# Reading an Interface: A Minibinder on Arsenate Reductase

The target is arsenate reductase from Psittacicella, a member of a family of enzymes that reduce arsenate to arsenite. The binder is a 65-residue minibinder.

Target sequence: MTESITVYGIKTCTTVRLHIKVLKEQGFNVDFHDYLSQGVDKDKFTQALQDLGWDQVINLRARNFATLGAEAKEYFKQLAQTKNHEFDEKGFALVQEQPRIIKRPLVERNGHFQLN

Starting binder sequence: EEEEEEDEDDFDAFIDIIEKIFKDLVDKGATREEMKAPFRRIMELTDTDEDEEEEFFRIIMRRIA

Folding the sequences together gives this model.
């Protein structure tokens, strides 16, 4: 019985592509969700927050995070600092504008998200 | 002929080259620490954040072990 895995990220990201390659070689059925062409799904992002939290889902070290405005950067730092796992409309809107700040890849297995 | 995306073949070749380079370094006795600098230089050719680079390196090291 083949286990299905969904990988979320950016299509051109070398690390994402390597993850997909490795999972397929291990025999998994791998689906890919490209944030740039398919957008950030609210229900799936909410699940990722529940499983991991803002501190694990947002890449505070990303180049695209560094280019955010000071107010937006502070907002995400507070969500991460409090280890918030709850959906946040303002945070989600900012993520939709710059999905490159989401850690990649995010891996969905058996309805739950992991960083690996 | 349908134009298929040749990108997968190029990516497989890229991974093969990286694996051959680092397997050779391992065979010559390079430590993990010694391999980080040359790996960093390769990853500078990609648009990769530092934590993504570390994950990529970890995967490569497992594959050549």
């Amino acid at each position: 019985m083949t286990e299905s895995i969904t990988v979320y990220g950016i299509k051109t990201c070398t690390t994402v592509r390597l993850h997909i390659k490795v999972l397929k070689e291990q025999g998994f059925n791998v689906d890919f969700h490209d944030y740039l062409s398919q957008g950030v799904d609210k229900d799936k992002f909410t699940q990722a927050l529940q499983d991991l939290g803002w501190d694990q889902v947002i890449n505070l070290r990303a180049r695209n995070f560094a280019t955010l405005g000071a107010e937006a950067k502070e907002y995400f730092k507070q969500l991460a600092q409090t280890k918030n796992h709850e959906f946040d409309e303002k945070g989600f809107a900012l993520v939709q504008e710059q999905p490159r700040i989401i850690k990649r890849p995010l891996v969905e297995r058996n309805g739950h998200f992991q960083l690996n | 002929e349908e134009e298929e995306e040749e990108d997968e073949d190029d990516f497989d070749a890229f991974i093969d080259i990286i694996e051959k380079i680092f397997k050779d370094l391992v065979d010559k006795g390079a430590t993990r620490e010694e391999m980080k600098a040359p790996f960093r230089r390769i990853m500078e050719l990609t648009d990769t954040d530092e934590d993504e680079e570390e994950e990529f390196f970890r995967i490569i090291m497992r594959r050549i072990a």

Every structure here is a computed model, and every verdict on binding comes from scoring the interfaces in those models, not from a laboratory measurement.

## The site

The target surface combines a loop (I10, K11, T12, C13), the helix that follows it (T14 to E25), and nearby stretches around N59 to R63 and R100 to P105. It is rich in positive charge: K11, R17, K21, K24, R61, R63, R100 and R104. Between the charges lie small polar residues such as T12, T14 and T15, and a greasy patch at L18 and V22. The starting binder is strongly acidic, and the model finds no reliable placement for it.

Each trial tests its edits on the current lead, the best design so far.

## The loop leading into helix 3

Trial 1. Problem: The edits are T48→D, in the binder's loop before helix 3, and D51→T, at the start of that helix. How is predicted binding affected by T48→D + D51→T?

Solution: Positively, and by a large margin; both edits carry forward. The binder now has a confident modelled placement. D48 sits against target C13 and T14, its side chain hydrogen-bonds to T14 and T15, and its backbone bonds to target R63. T51 hydrogen-bonds to N59 and rests on R61. An acid probably suits this polar, positively charged corner, though the trial doesn't separate the two edits.

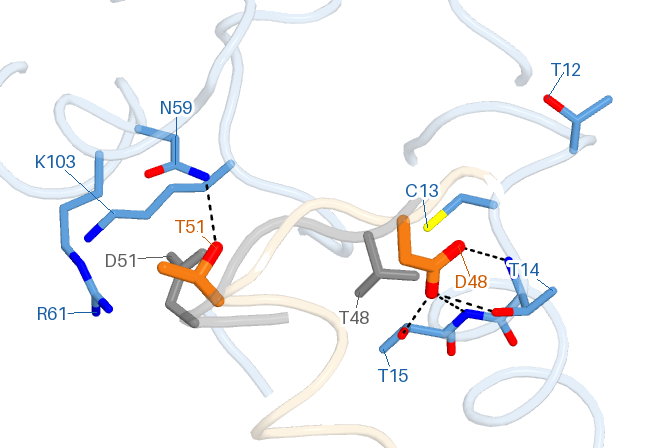
Binder edits T48→D and D51→T beside target T12, C13, T14, T15, N59, R61 and K103, with old side chains gray, new ones orange and target residues blue. Each close-up shows one of several predicted models, with close polar atoms joined by dashes; the text follows the consensus of the predictions, so the two can differ.

## The N-terminal loop and helix 1

Trial 2. Problem: Four edits arrive together: D7→E in the N-terminal loop, F11→D and D12→Y on helix 1, and D48→W in the loop before helix 3. Does the set compromise predicted recognition of the target?

Solution: Yes, recognition is badly compromised in the model, and the current lead stays. In the lead, D7 pairs with R17, F11 lies across T14, R17, L18 and K21, D12 pairs with K21, and D48 holds T14 and T15. The variant has no reliable placement, so none of these contacts can be counted on. Replacing the greasy ring of F11 with a charge is one plausible cost among several.

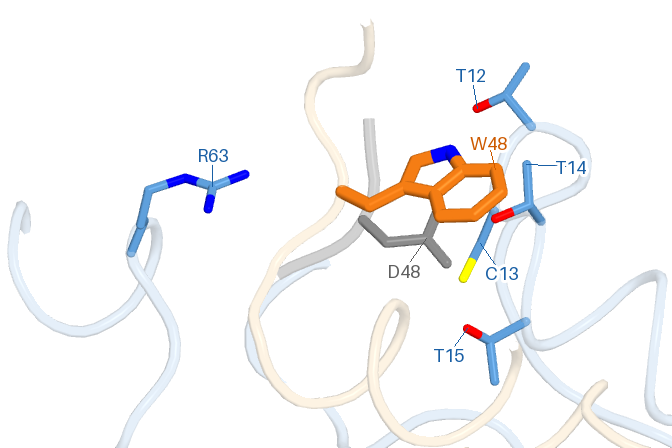
Edit D48→W, with the variant laid onto the earlier design's pose, near target T12, C13, T14, T15 and R63.

Trial 3. Problem: The edits E5→L + E6→L replace two neighboring acids in the N-terminal loop. Does the variant still hold onto the target as well as before, by prediction?

Solution: Yes, and even better; both leucines join the lead. Neither glutamate had a lasting contact. L5 now rests on K11 and T12, while the backbone of L6 hydrogen-bonds to R17. Elsewhere, E50 gains a salt bridge with R61, while D7 loses its own with R17. The leucine at 5 probably gains by covering surface that the glutamate left open; L6 contributes a backbone contact, so its side chain's role is less clear.

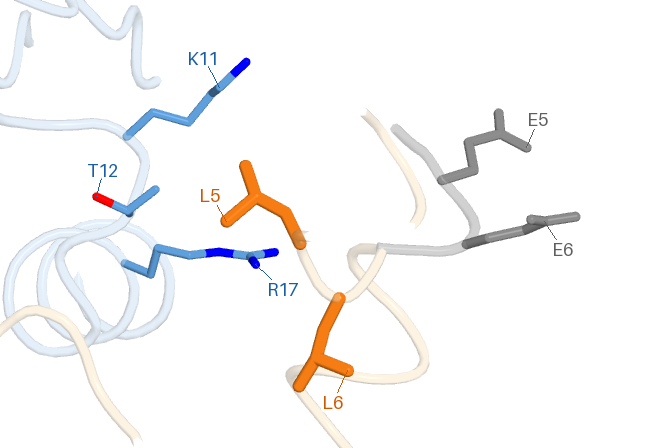
Edits E5→L and E6→L, with the old binder laid onto the new pose, near target K11, T12 and R17.

## The face of helix 3

Trial 4. Problem: On helix 3, E52→D shortens an acid and E55→Q removes a charge. Does E52→D + E55→Q help or hurt predicted binding?

Solution: It helps, and both edits are carried forward. D52 keeps the salt bridge with R104, the backbone hydrogen bond to T15 and the packing on C13 and T15. Q55 still sits against T15, and its side chain now hydrogen-bonds to H19 and to the backbone of R104. The neutral amide of glutamine probably suits this polar spot. The gain comes despite D47 losing its contacts with T12 and R100.

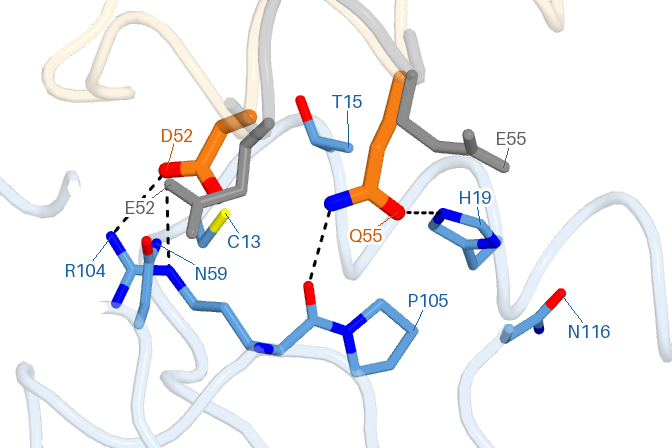
Edits E52→D and E55→Q near target C13, T15, H19, N59, R104, P105 and N116.

Trial 5. Problem: I only have budget for variants that improve predicted binding. The edits are I15→L and E19→L on helix 1 with T51→E and R63→L on helix 3. Does the set qualify?

Solution: It doesn't; predicted binding falls a long way, and the lead stands. L15 touches the same L18 and K21 as before, and position 19 reaches nothing steadily in either version. E51 keeps its bond to N59 and pairs with R61, but E54 loses its own pairing there. At position 63, the binder's arginine had a salt bridge with target E25; leucine only brushes L18 and V22. Losing that charge pair is a likely part of the cost.

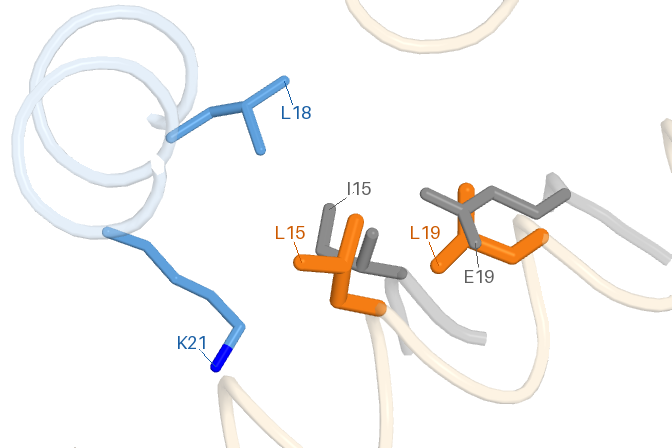
Edits I15→L and E19→L near target L18 and K21.

Trial 6. Problem: The edits L5→E and L6→D return acids to the N-terminal loop, while D52→Y and R63→K alter helix 3. Is the variant predicted to strengthen or weaken binding to the target?

Solution: Predicted to weaken it, so the lead remains. E5 and D6 give up the contacts with K11, T12 and R17, although D7 and E8 now pair with R17. Y52 rests on T15 and R104 and hydrogen-bonds to N59, but it cannot replace D52's salt bridge with R104. K63 keeps the pairing with E25. A likely reason is that the uncharged tyrosine wastes a positive partner, though the loop edits may matter as much.

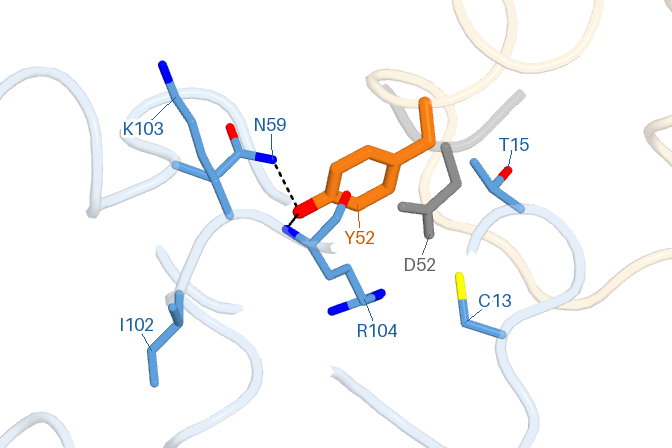
Edit D52→Y near target C13, T15, N59, I102, K103 and R104.

Trial 7. Problem: A13→R changes a helix 1 residue with no lasting target contact, and T51→E changes the start of helix 3. How is predicted binding affected by A13→R + T51→E?

Solution: Negatively; the lead keeps A13 and T51. R13 finds no steady partner either. E51 keeps the hydrogen bond to N59 but no longer rests on R61. D47 gains contacts with T12 and R100, and D49 pairs with target R63, so the contacts alone don't explain the drop. One possibility is that another acid adds little beside so many existing ones.

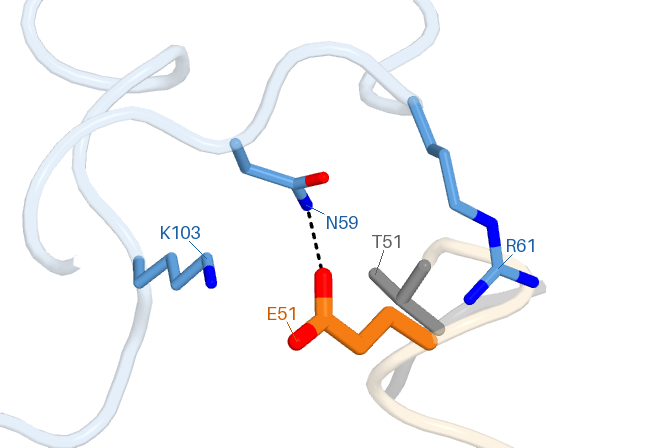
Edit T51→E near target N59, R61 and K103.

## The N-terminal loop and helix 3 together

Trial 8. Problem: The edits are L5→F in the N-terminal loop, M43→K on helix 2, and E50→D and R63→K on helix 3. Does the combination compromise predicted recognition of the target?

Solution: Yes, severely, and the lead is unchanged. The whole binder shifts in the model. D50 gains hydrogen bonds around N59, target R63 and N64, and K63 still pairs with E25. Against that, F5 merely brushes R17 instead of covering K11 and T12, D49 loses R104, and T51 loses N59. The bulkier ring at position 5 may fit this spot poorly, but four edits share the result.

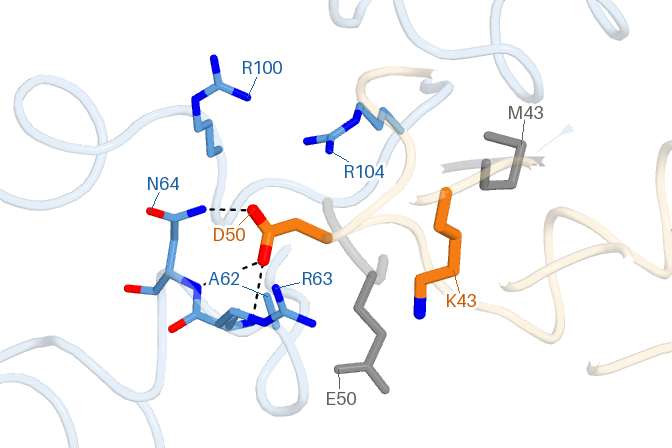
Edits E50→D and M43→K, with the old binder laid onto the new pose, near target A62, R63, N64, R100 and R104.

Trial 9. Problem: E8→N sits on helix 1, while I59→F, I60→R and R63→S lie toward the end of helix 3. Does the variant still hold onto the target as well as before, by prediction?

Solution: No, it holds on far less well, and the lead stays. In the lead, E8 pairs with K24, I59 rests on L18 and H19, I60 rests on L18, and the binder's R63 pairs with E25. The variant has no dependable placement. Arginine at position 60 probably suits greasy L18 badly, although any of the other losses could contribute.

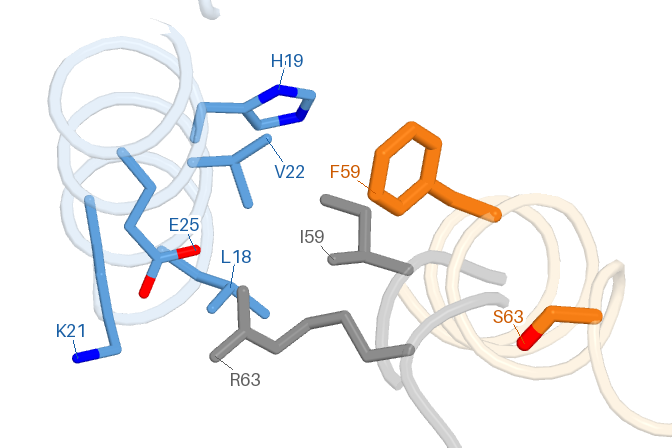
Edits I59→F and R63→S, with the variant laid onto the earlier design's pose, near target L18, H19, K21, V22 and E25.

Trial 10. Problem: L5→A trims a side chain in the N-terminal loop, and E53→N neutralizes an acid on helix 3. Does L5→A + E53→N help or hurt predicted binding?

Solution: It hurts, and heavily; L5 and E53 stay. Position 53 only skims T15 in both versions. L5 covers K11 and T12, whereas A5 has just a light touch on K11 and R17. Alanine is probably too small to fill leucine's place, but the pair isn't separated here.

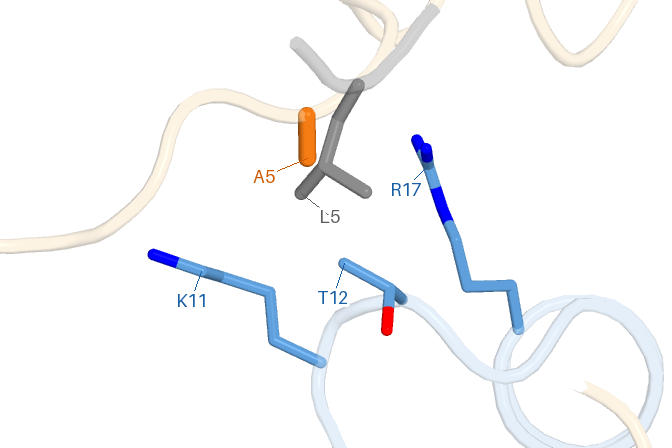
Edit L5→A near target K11, T12 and R17.

Trial 11. Problem: I only have budget for variants that improve predicted binding. The edits are F11→G on helix 1 and T51→S on helix 3. Do they qualify?

Solution: They don't; predicted binding drops sharply, and the lead is kept. F11 spreads over T14, R17 and L18, while G11 scarcely meets R17. S51 keeps the bond to N59 but not the packing on R61. The N-terminal leucines lose their contacts as well. Glycine has no side chain to cover the greasy surface, which is a likely cause of much of the loss.

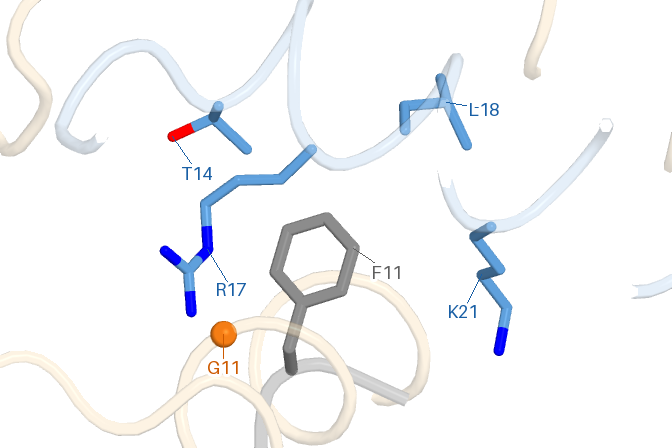
Edit F11→G near target T14, R17, L18 and K21.

Trial 12. Problem: L5→F and L6→F enlarge the N-terminal loop, while E54→D and R63→K keep their charges on helix 3. Is the variant predicted to strengthen or weaken binding to the target?

Solution: Predicted to weaken it, by a wide margin, so nothing carries forward. The lead has L5 on K11 and T12, L6's backbone bonded to R17, E54 paired with R61, and the binder's R63 paired with E25. The variant can't be placed reliably. Keeping a charge is evidently not enough to rescue the set, but the contacts don't show which edit does the harm.

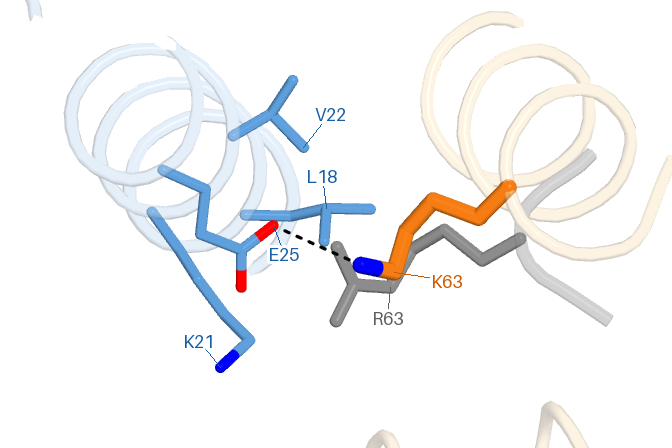
Edit R63→K near target L18, K21, V22 and E25.

## Helix 1 and the acidic loop

Trial 13. Problem: D7→S lies in the N-terminal loop, and I17→R lies on helix 1. How is predicted binding affected by D7→S + I17→R?

Solution: It isn't, really; with no gain, the lead stays as it was. Position 7 only skims R17 before and after, and position 17 reaches no target residue steadily. D49 trades its contacts with target R63 and R104 for packing on A62, without a visible penalty. Edits with so little contact probably have little to disturb.

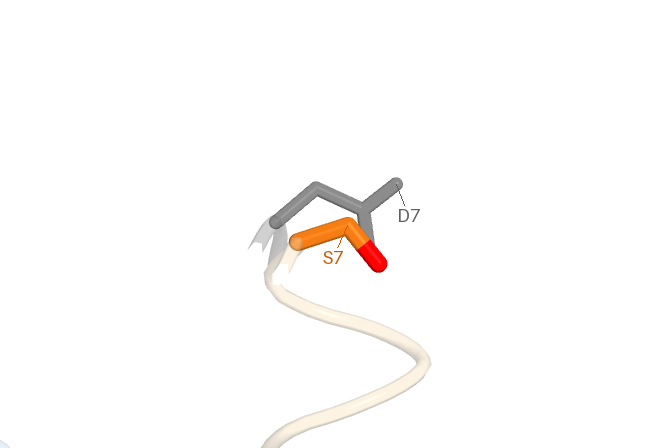
Edit D7→S, with no target residue close enough to be drawn.

Trial 14. Problem: Two neighboring helix 3 edits are tested, E53→D and E54→V. Does the pair compromise predicted recognition of the target?

Solution: Yes, recognition is strongly compromised in the model, and both glutamates remain. D53 skims T15 just as E53 did. E54 has a salt bridge with R61, and V54 has no lasting contact. D49 also leaves R104, but that happened in trial 13 without harm. Losing the charge opposite R61 is the likelier reason.

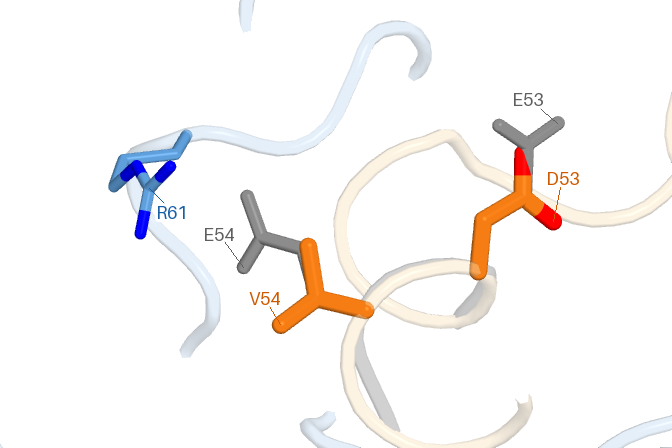
Edits E53→D and E54→V near target R61.

Trial 15. Problem: The edits are D12→I and I15→L on helix 1, M43→F on helix 2, and D49→R in the loop before helix 3. Does the variant still hold onto the target as well as before, by prediction?

Solution: No, it holds on much less well, and the lead survives. D12 pairs with K21, I15 rests on L18 and K21, and D49 pairs with R104 and sits against target R63. None of this persists in a dependable placement. Arginine at position 49 probably meets repulsion from those two target arginines, though the other edits may share the blame.

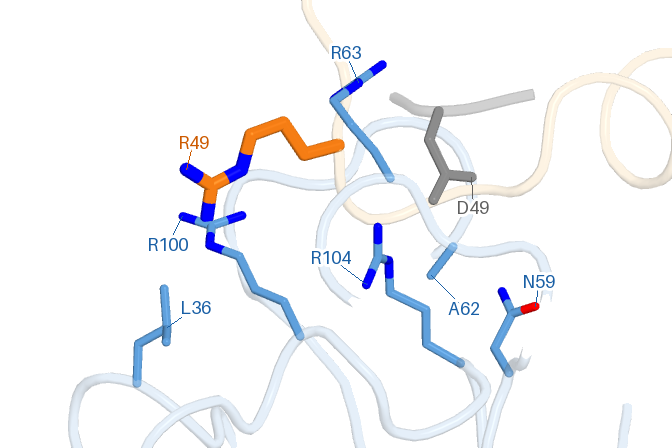
Edit D49→R, with the variant laid onto the earlier design's pose, near target L36, N59, A62, R63, R100 and R104.

Trial 16. Problem: F11→Y adds a hydroxyl on helix 1, and E50→D shortens an acid on helix 3. Does F11→Y + E50→D help or hurt predicted binding?

Solution: It hurts, by a large margin; F11 and E50 stay. Y11 gains hydrogen bonds to the backbone of T14 and L18 and still rests on T14 and R17, but it no longer packs on L18. D50 pairs with target R63. E8 loses K24. The polar hydroxyl may fit poorly beside greasy L18, despite its new bonds.

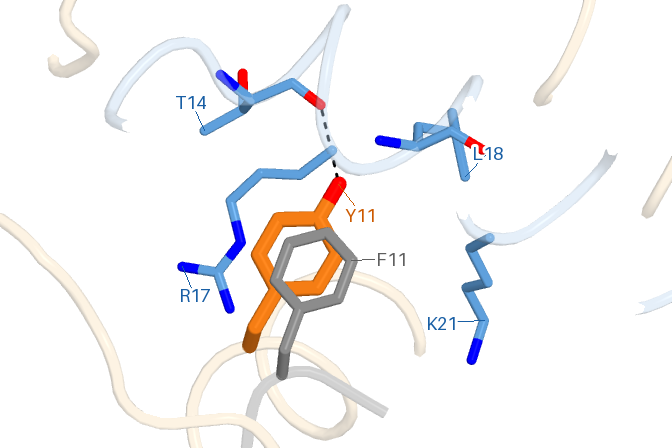
Edit F11→Y near target T14, R17, L18 and K21.

Trial 17. Problem: I only have budget for variants that improve predicted binding. The edits are D7→W in the N-terminal loop, F11→Y on helix 1, and T51→S and E53→Q on helix 3. Does the set qualify?

Solution: It doesn't; predicted binding goes down steeply, and the lead holds. W7 finds no steady contact. Y11 bonds to the backbone of T12 but again leaves L18. S51 loses its packing on R61, and Q53 changes little. L5 and L6 also lose their contacts. As in trial 16, the hydroxyl probably suits this greasy spot poorly, but it has company here.

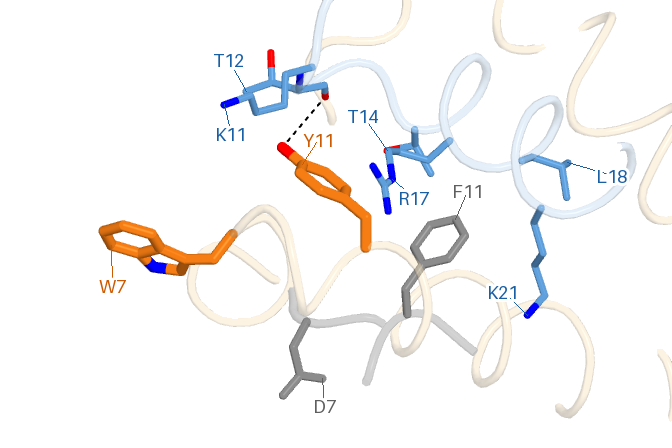
Edits F11→Y and D7→W near target K11, T12, T14, R17, L18 and K21.

## Helix 1 and helix 2

Trial 18. Problem: D7→S and I17→R return, joined by I21→R on helix 1 and K36→L on helix 2. Is the variant predicted to strengthen or weaken binding to the target?

Solution: Predicted to strengthen it, and all four edits join the lead. Positions 17, 21 and 36 have no lasting target contact in either version, and S7 only skims R17. F39 now rests on T14 and D47 bonds with the backbone of T12, while T46 and F56 leave T14. Since D7→S + I17→R was flat in trial 13, the gain seems to depend on I21→R, K36→L or both. The contacts don't explain how.

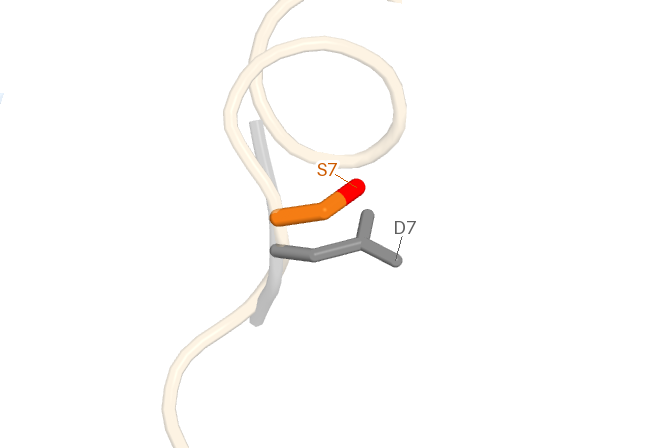
Edit D7→S, with no target residue close enough to be drawn.

Trial 19. Problem: I15→L reshapes a greasy side chain on helix 1, and P38→I replaces a proline on helix 2. How is predicted binding affected by I15→L + P38→I?

Solution: Negatively, and strongly; I15 and P38 stay. L15 rests on the same L18 and K21, and position 38 touches nothing steadily in either version. E8 loses K24, and F39 leaves T14. Replacing the proline may alter the binder's own shape, but the contacts don't settle it.

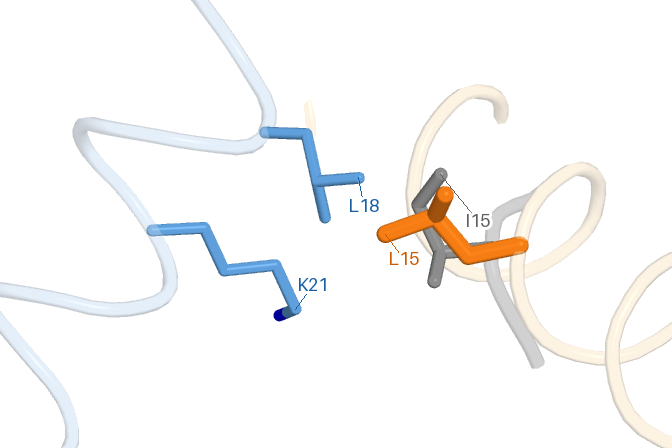
Edit I15→L near target L18 and K21.

## The whole complex

The overall best is the design from trial 18, predicted to bind far better than the start.

Final binder sequence: EEEELLSEDDFDAFIDRIEKRFKDLVDKGATREEMLAPFRRIMELTDDDETDEEQFFRIIMRRIA

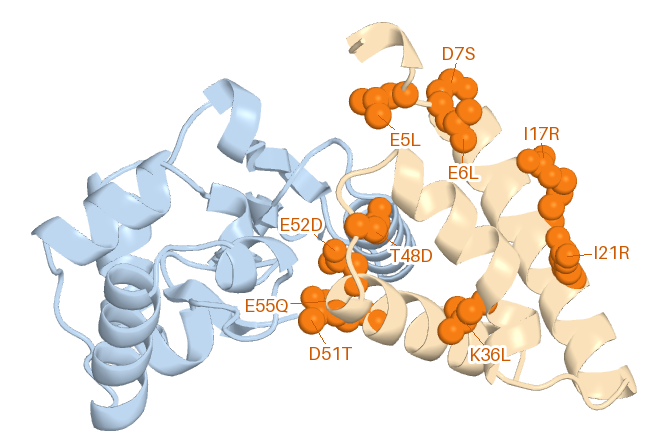
The whole final complex, with the target pale blue, the binder pale orange, and the side chains that differ from the start shown as orange spheres.

## What this target wants from a binder

The predictions favor acids aimed at the target's positive charges: E8 toward K24, D12 toward K21, D49 and D52 toward R104, and E54 toward R61. D48 serves the polar corner at T14 and T15. Avoid putting positive or greasy side chains in these places. The D49 contact alone looks less critical, since trial 13 loses it at no cost.

They also favor greasy cover where the target offers it. Leucine at 5 does better than glutamate, phenylalanine or alanine in the sets tried. F11 should stay phenylalanine: aspartate, glycine and tyrosine all come with large losses. I15, I59 and I60 gather around L18, and even leucine at 15 always accompanies a large drop, though never alone.

On helix 3, the predictions favor T51 near N59 and R61, Q55 near H19 and R104, and an arginine at binder position 63 facing E25. Lysine there keeps the charge pair but appears only in losing sets, so its own effect is unknown.

Finally, residues away from the target still count. I21→R and K36→L accompany a gain that no direct contact explains, so a position without contacts is not automatically free to change. Most trials combine edits, and these lessons are best treated as predictions to test one change at a time.